Engineer: The target is the malolactic regulator from Streptococcus, possibly just one domain of it: MNTRDLEYFVQLAESKSFTEVAQHFHVSQPTITYAIKRLEEKFGTTLVEKTTANRVDHLTQTGHILAGHAKQILQDLSKLEKAMEHARLGKIEVGFPPIIMNEFF

The starting nanobody, numbered sequentially along its chain, is: QVQLQESGGGLVQAGGSLRLSCAASGSFLSFEGMGWYRQAPGKQRELVAVITDGGTDYADSVKGRFTISRDNAKNTVYLQMDSLRPEDTAVYYCNALSRGFVRKSYWGQGTQVTVSS

Co-folded model of the target and the binder:
């Protein structure tokens, strides 16, 4: 399981179209199909019910559980990335003002 | 909040050429890839061309006629369309995919290309 699979699943839960998810992420439709299969194998459960090979009818109960947790995981990863970028740019606020040193005459 | 603006569409005779442009504006403009998709009336949206750090890819129907390129400094992607055919008539959409652990995909509003016979 990797974060790309979670990205694909969350987008599929919203759009219900494998083709639209593939276009969204610049990948092939089989890439999306395989990502969903990988998640279903990992968790031992069906996550989506399809009307056709390209279209999801609805999420299963476990599909809804995964979608909720996956959204939160992705949000936390985005926050982590922003926090690390902010730290590298030197914009870490400290709880105290800078110490002023009178080192010269 | 990225916005994509396509330009360069219009009416052209078969055998002619057009150059499409798509400029991205907004904060944190860093894209893993940009691309062009098209949708003809009554048909599903289809890939035309995509350009990433790893290279380019084209739909078979446009290979040898269309060329994708980008200017990373301007966050702009281009589609040079040569030897246009009536079958190329469609709305052309730009797409950009952001970098990061969590990627976002942005779509333009589209620009009409009409190729008359």
């Amino acid at each position: 399981m990797n974060t790309r699979d979670l990205e694909y699943f969350v987008q599929l839960a919203e759009s219900k179209s494998f083709t639209e998810v593939a276009q969204h992420f610049h990948v092939s439709q089989p890439t999306i199909t395989y990502a969903i299969k990988r998640l279903e194998e990992k968790f031992g459960t069906t996550l989506v019910e399809k009307t056709t090979a390209n279209r999801v009818d609805h999420l299963t109960q476990t599909g809804h559980i995964l979608a909720g947790h996956a959204k939160q995981i992705l949000q936390d990863l985005s926050k982590l990335e922003k926090a690390m970028e902010h730290a590298r740019l030197g914009k870490i606020e400290v709880g105290f003002p800078p110490i002023i040193m009178n080192e010269f005459f | 909040q990225v916005q994509l603006q396509e330009s360069g569409g219009g009416l052209v005779q078969a055998g002619g050429s057009l150059r499409l442009s798509c400029a991205a504006s907004g904060s944190f403009l860093s894209f893993e890839g940009m691309g062009w998709y098209r949708q003809a009336p009554g048909k599903q949206r289809e890939l035309v061309a995509v350009i990433t750090d790893g290279g380019t890819d084209y739909a078979d129907s446009v290979k040898g006629r269309f060329t994708i390129s980008r200017d990373n400094a301007k966050n702009t992607v281009y589609l040079q369309m040569d030897s246009l055919r009536p079958e190329d008539t469609a709305v052309y959409y730009c797409n950009a995919l952001s970098r990061g652990f969590v990627r976002k995909s942005y779509w333009g509003q589209g620009t009409q290309v009409t190729v008359s016979s």

Analyst: Every structure and binding effect discussed here is computed, not measured.

Engineer: What happens in the first trial, with L97S and V102K in the nanobody's CDR3?

Analyst: The pair is strongly disfavored by the calculation. In the starting design, L97 rests against the target's F25 and H26, and V102 against its L74. The variant has no reliable binding pose. Replacing greasy side chains with a small polar one and a charged one probably weakens that packing, though either substitution could be responsible.

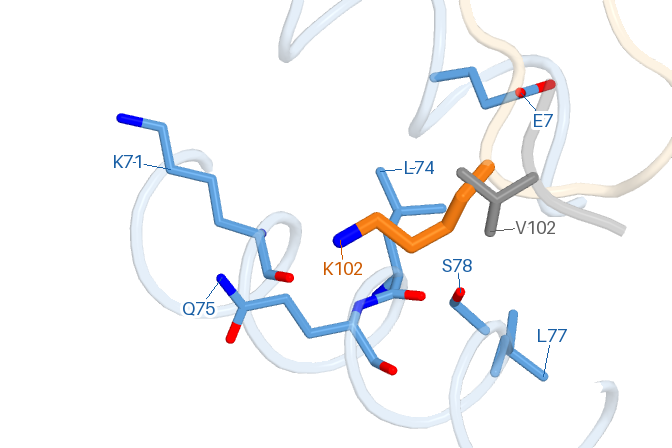
V102K overlaid on the earlier pose near target L74, Q75 and S78, with the old side chain gray, the new one orange and target residues blue. Only one of the repeated predictions is pictured each time, with dashes for its possible hydrogen bonds; only those that persist from model to model count as bonds in the text.

Engineer: And S105Q, further along CDR3?

Analyst: It is predicted to be strongly deleterious. S105 sits against the target's H24 and hydrogen-bonds to its backbone, whereas the glutamine variant cannot be placed with confidence. Glutamine can also form hydrogen bonds, but it may be too long for such a close approach.

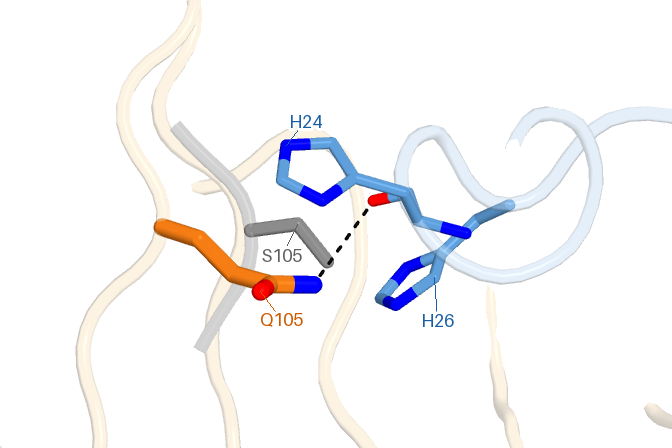
S105Q beside target H24 and H26.

Engineer: How does G33S in CDR1 fare together with S98T in CDR3?

Analyst: The calculation favors it, and both substitutions enter the running best. G33 only grazes the target's H26, while serine packs against it and adds a hydrogen bond, although the binder's L97 loses its own contact with H26. Position 98 has no consistent target contact with either residue. The new bond is a plausible source of the gain, but the two changes are not tested apart.

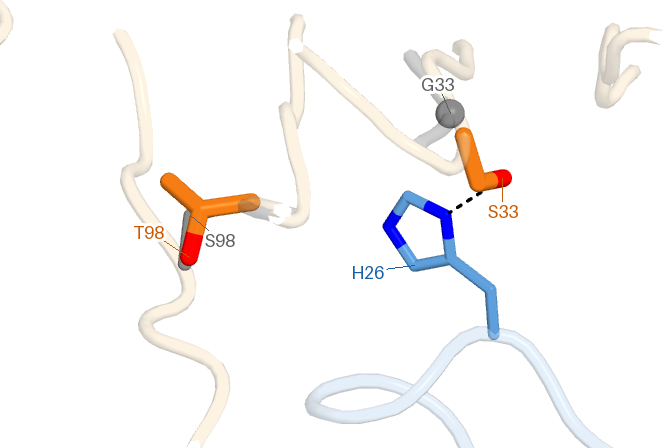
G33S and S98T, shown with target H26.

Engineer: What about M34I, also in CDR1?

Analyst: This is predicted to be beneficial and is carried forward. Both residues merely brush the target's H26, so the differences lie elsewhere. The binder's L97 gains packing on target H24, F101 gains it on T3, and R103 forms a backbone hydrogen bond to H24, while F101 loses its backbone bond to E81. The effect looks indirect, perhaps through how the loops settle.

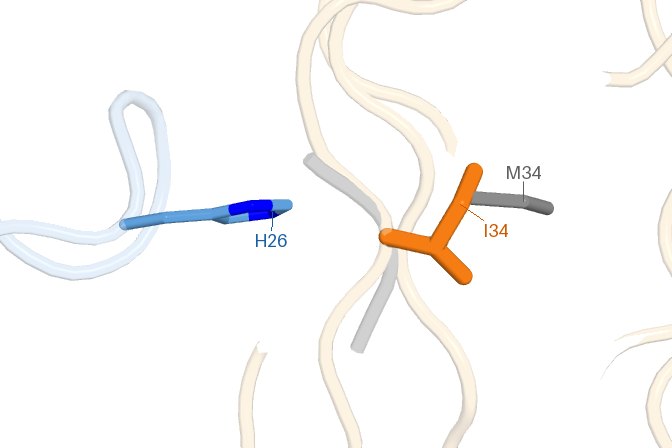
M34I near target H26.

Engineer: Suppose G35N in CDR1 is combined with S105G.

Analyst: That combination is heavily disfavored by the calculation. G35 scarcely reaches the target's H26, and S105 bonds to the H24 backbone, but no dependable pose remains after the change. Glycine removes the serine hydroxyl and asparagine may crowd its surroundings, so either could be the cause.

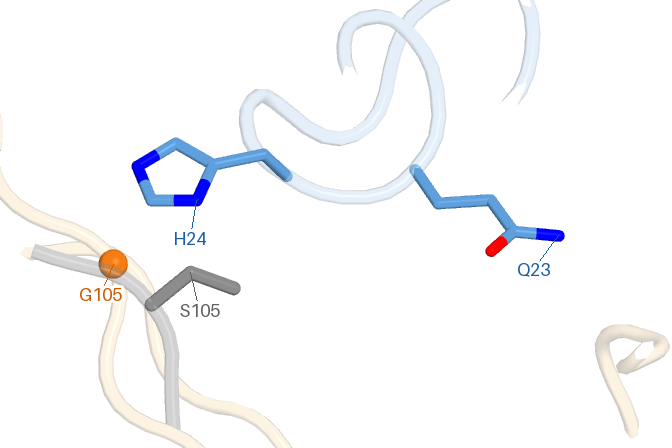
S105G beside target Q23 and H24.

Engineer: How does the trial with F28I in CDR1 and V102I in CDR3 turn out?

Analyst: It is favored by the calculation, so the running best takes both. Position 28 makes no lasting target contact before or after. At 102, isoleucine keeps valine's packing on the target's L74 and also reaches Q75. One more carbon may fill this helical surface better, though a contribution from F28I cannot be excluded.

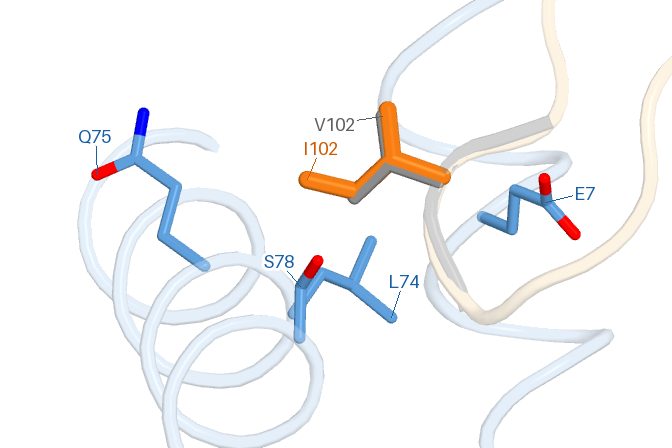
V102I with target E7, L74, Q75 and S78.

Engineer: What do N95F and I102Y do in CDR3?

Analyst: Together they are predicted to be highly deleterious. N95 packs on the target's H26 and hydrogen-bonds to it, while I102 lies on L74 and Q75. With the two aromatic rings, the binder finds no convincing pose. Phenylalanine cannot make asparagine's side-chain bond, and either ring may be too bulky.

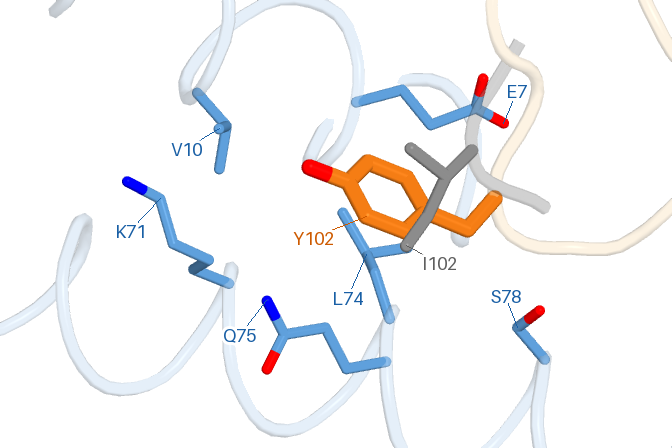
I102Y among target E7, K71, L74, Q75 and S78.

Engineer: And I34P in CDR1 with L97N in CDR3?

Analyst: The calculation strongly disfavors them. I34 is only at the fringe of the target's H26, but L97 covers H24 and F25, and the variant's placement is unreliable. Proline could distort the backbone, while asparagine offers those rings less nonpolar surface, as serine does at that position. Their effects cannot be separated.

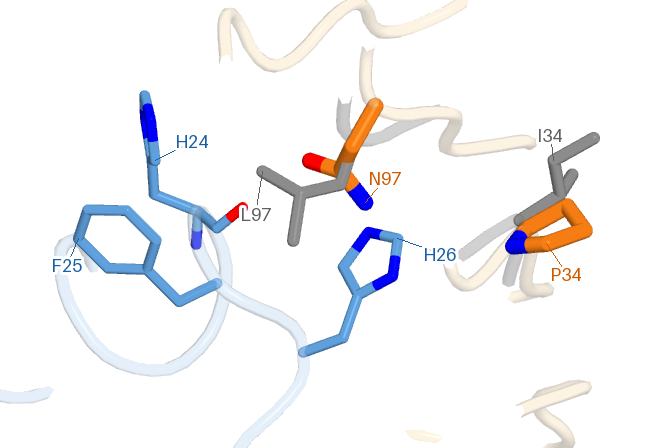
L97N and I34P overlaid on the earlier pose, with target H24, F25 and H26.

Engineer: What comes of R103L and S105F, both in CDR3?

Analyst: A strongly deleterious effect is predicted. R103 forms a salt bridge with the target's E7, makes backbone hydrogen bonds with E7 and H24, and packs on R4, E7 and F25. The variant yields no trustworthy pose. Leucine cannot keep the salt bridge, and phenylalanine replaces the hydroxyl at 105 with a large ring, so both are plausible causes.

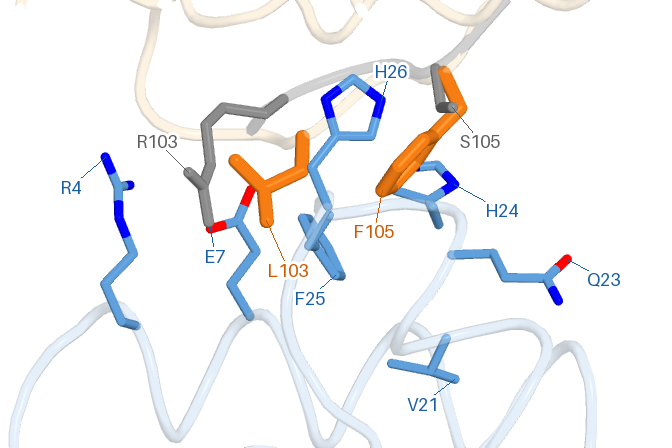
R103L and S105F overlaid on the earlier pose, with target R4, E7, H24 and F25.

Engineer: What if those positions become R103E and S105R?

Analyst: This pair is also strongly disfavored by the calculation, and its pose is uncertain. The binder's R103 lies close to the target's like-charged R4, so a negative residue might seem attractive. However, glutamate would trade the salt bridge with E7 for likely repulsion. Arginine at 105 may also be too long beside target H24, so charge reversal is not necessarily the explanation.

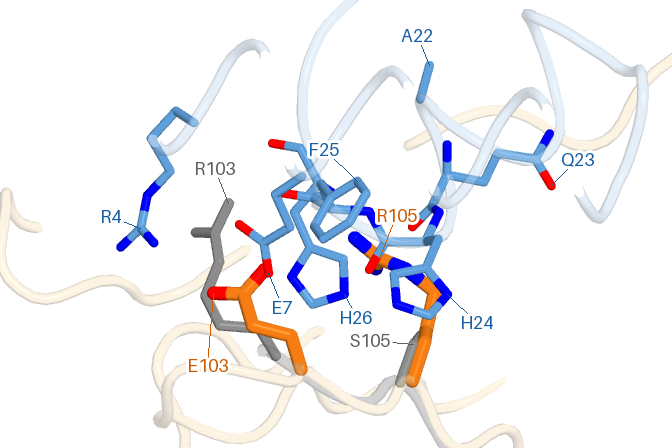
R103E and S105R overlaid on the earlier pose, with target R4, E7, Q23 and H24.

Engineer: How about N95W with L97R in the same loop?

Analyst: The prediction is severely deleterious. N95 and L97 together cover the target's H24, F25 and H26, and the variant has no well-defined place on the target. Tryptophan may overfill the asparagine's space, while arginine brings a charge to where leucine packs against rings.

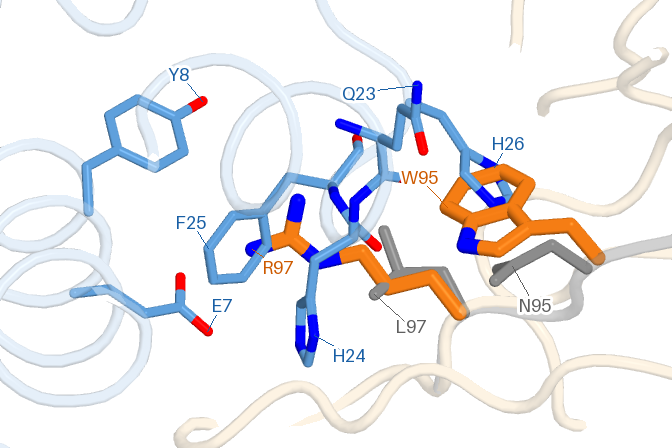
L97R and N95W overlaid on the earlier pose, with target H24, F25 and H26.

Engineer: And F101K with R103Y, again in CDR3?

Analyst: They are disfavored by a wide margin in the calculation. In the running best, F101 lies against the target's L77 and E81, and R103 pairs with E7. No credible pose emerges for the variant. Lysine could in principle pair with E81, but it gives up the aromatic surface, and tyrosine lacks the charge for E7. Either loss might matter.

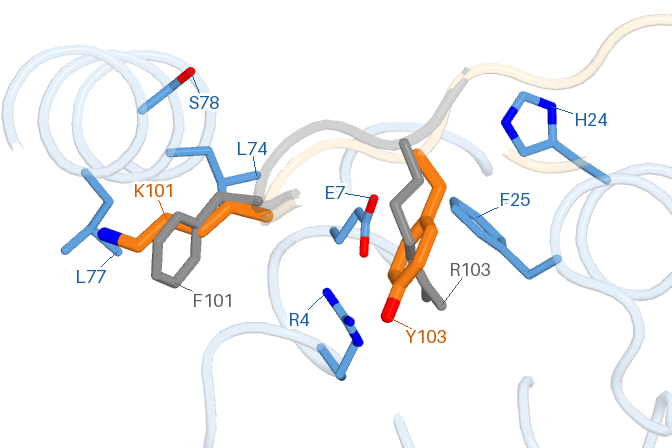
R103Y and F101K overlaid on the earlier pose, with target R4, E7, F25 and L77.

Engineer: Where does G35W in CDR1, paired with S105T, land?

Analyst: It is predicted to be strongly deleterious. Unlike glycine, W35 packs on and hydrogen-bonds to the target's H26. T105 still packs on H24 and bonds to it, though no longer to its backbone. The binder's L97 also gains contact with H26, and I102 with S78. However, framework residues Y37 and R45 lose their hydrogen bonds to target Q23, and Y37 comes away from H26. The added bulk may shift the binder enough to outweigh the new contacts.

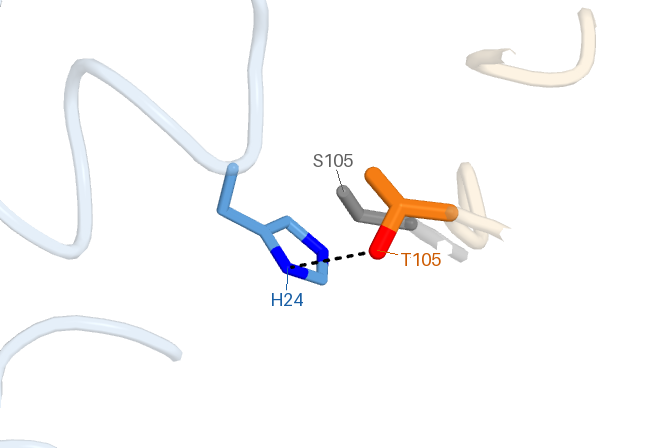
S105T beside target H24.

Engineer: What does N95E do alone?

Analyst: The calculation disfavors it sharply. Glutamate keeps both the packing and a hydrogen bond with the target's H26. Yet the binder's R103 and S105 lose their hydrogen bonds to H24, and R45 stops packing on Q23. The longer, charged side chain appears to hold H26 at the expense of neighboring contacts.

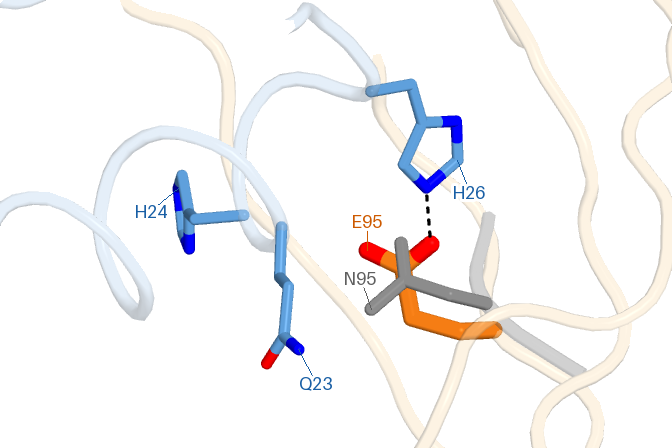
N95E with target Q23, H24 and H26.

Engineer: And N95Y?

Analyst: That too is predicted to be strongly deleterious. Tyrosine packs on the target's H24 and H26, but bonds to the H24 backbone instead of H26. The binder's Y37 gains a hydrogen bond to H26, and L47 and V50 gain packing there. In exchange, S33 loses its hold on H26 and Y37 its bond to the Q23 backbone. Every replacement tried at 95 is larger than asparagine, which suggests that room is limited.

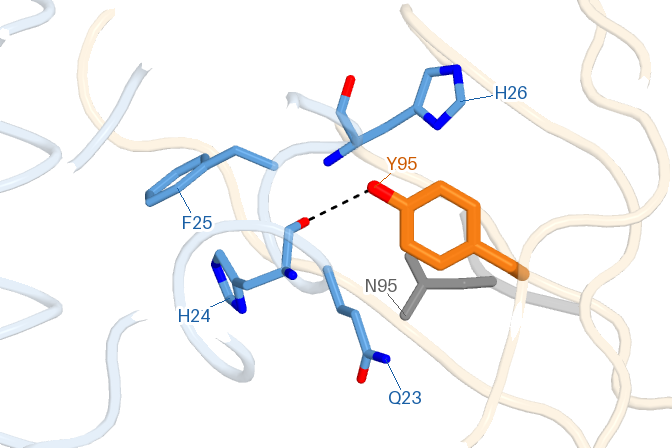
N95Y with target Q23, H24, F25 and H26.

Engineer: What is the result for I34N in CDR1?

Analyst: It is predicted to be neutral, so the running best keeps isoleucine. Asparagine, too, only skims the target's H26. The contacts do not explain why isoleucine beats methionine while this polar residue does about as well.

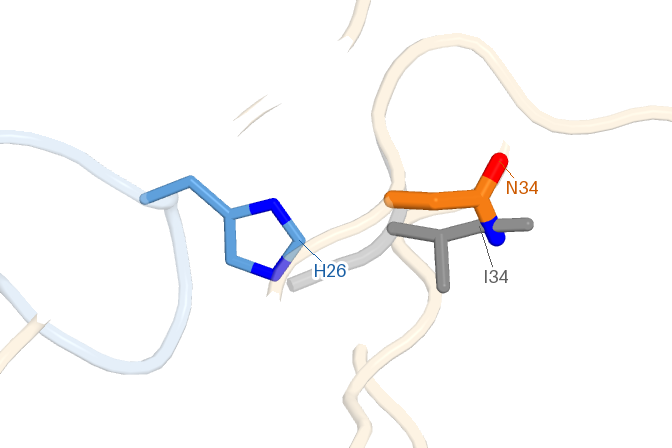
I34N near target H26.

Engineer: Which design is best overall?

Analyst: The one carrying F28I, G33S, M34I, S98T and V102I. It is strongly favored over the start by the calculation, and its interface is modelled with confidence. Its sequence is: QVQLQESGGGLVQAGGSLRLSCAASGSILSFESIGWYRQAPGKQRELVAVITDGGTDYADSVKGRFTISRDNAKNTVYLQMDSLRPEDTAVYYCNALTRGFIRKSYWGQGTQVTVSS

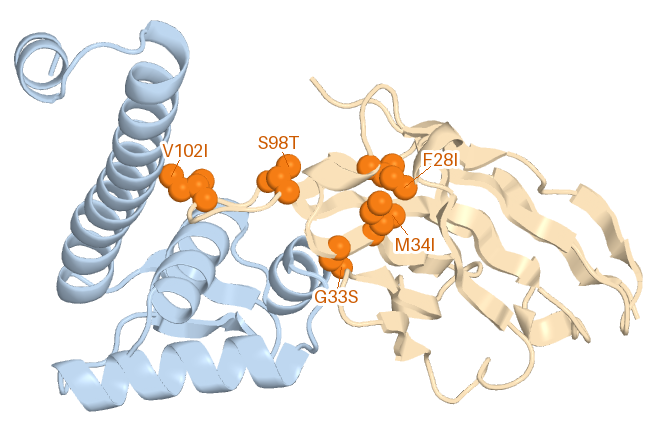
The whole final complex, with the target pale blue, the binder pale orange and side chains that differ from the start as orange spheres.

Engineer: So what does this target want from a binder?

Analyst: The predictions favor a close fit around the target's Q23 to H26. Small polar side chains suit this stretch, with the binder's S33 and N95 bonding to H26 and S105 to the H24 backbone. A nonpolar L97 covers H24 and F25, while framework residues Y37, R45 and W107 hold Q23.

On the other helices, the favored design sets hydrophobic F101 against target L77 and E81, and I102 against L74 and Q75. A positive R103 pairs with target E7, while the binder's E32 forms a salt bridge with R4 and G100 bonds to it through the backbone.

The predictions argue against larger side chains at binder positions 95 and 105. They also discourage enlarging G35, putting polar or charged residues at 97, 101 or 102, and removing the positive charge at 103, though that evidence comes from paired substitutions. Modest additions fare best, and extra contacts with target H26 appear not to pay when they cost the hydrogen bonds to Q23.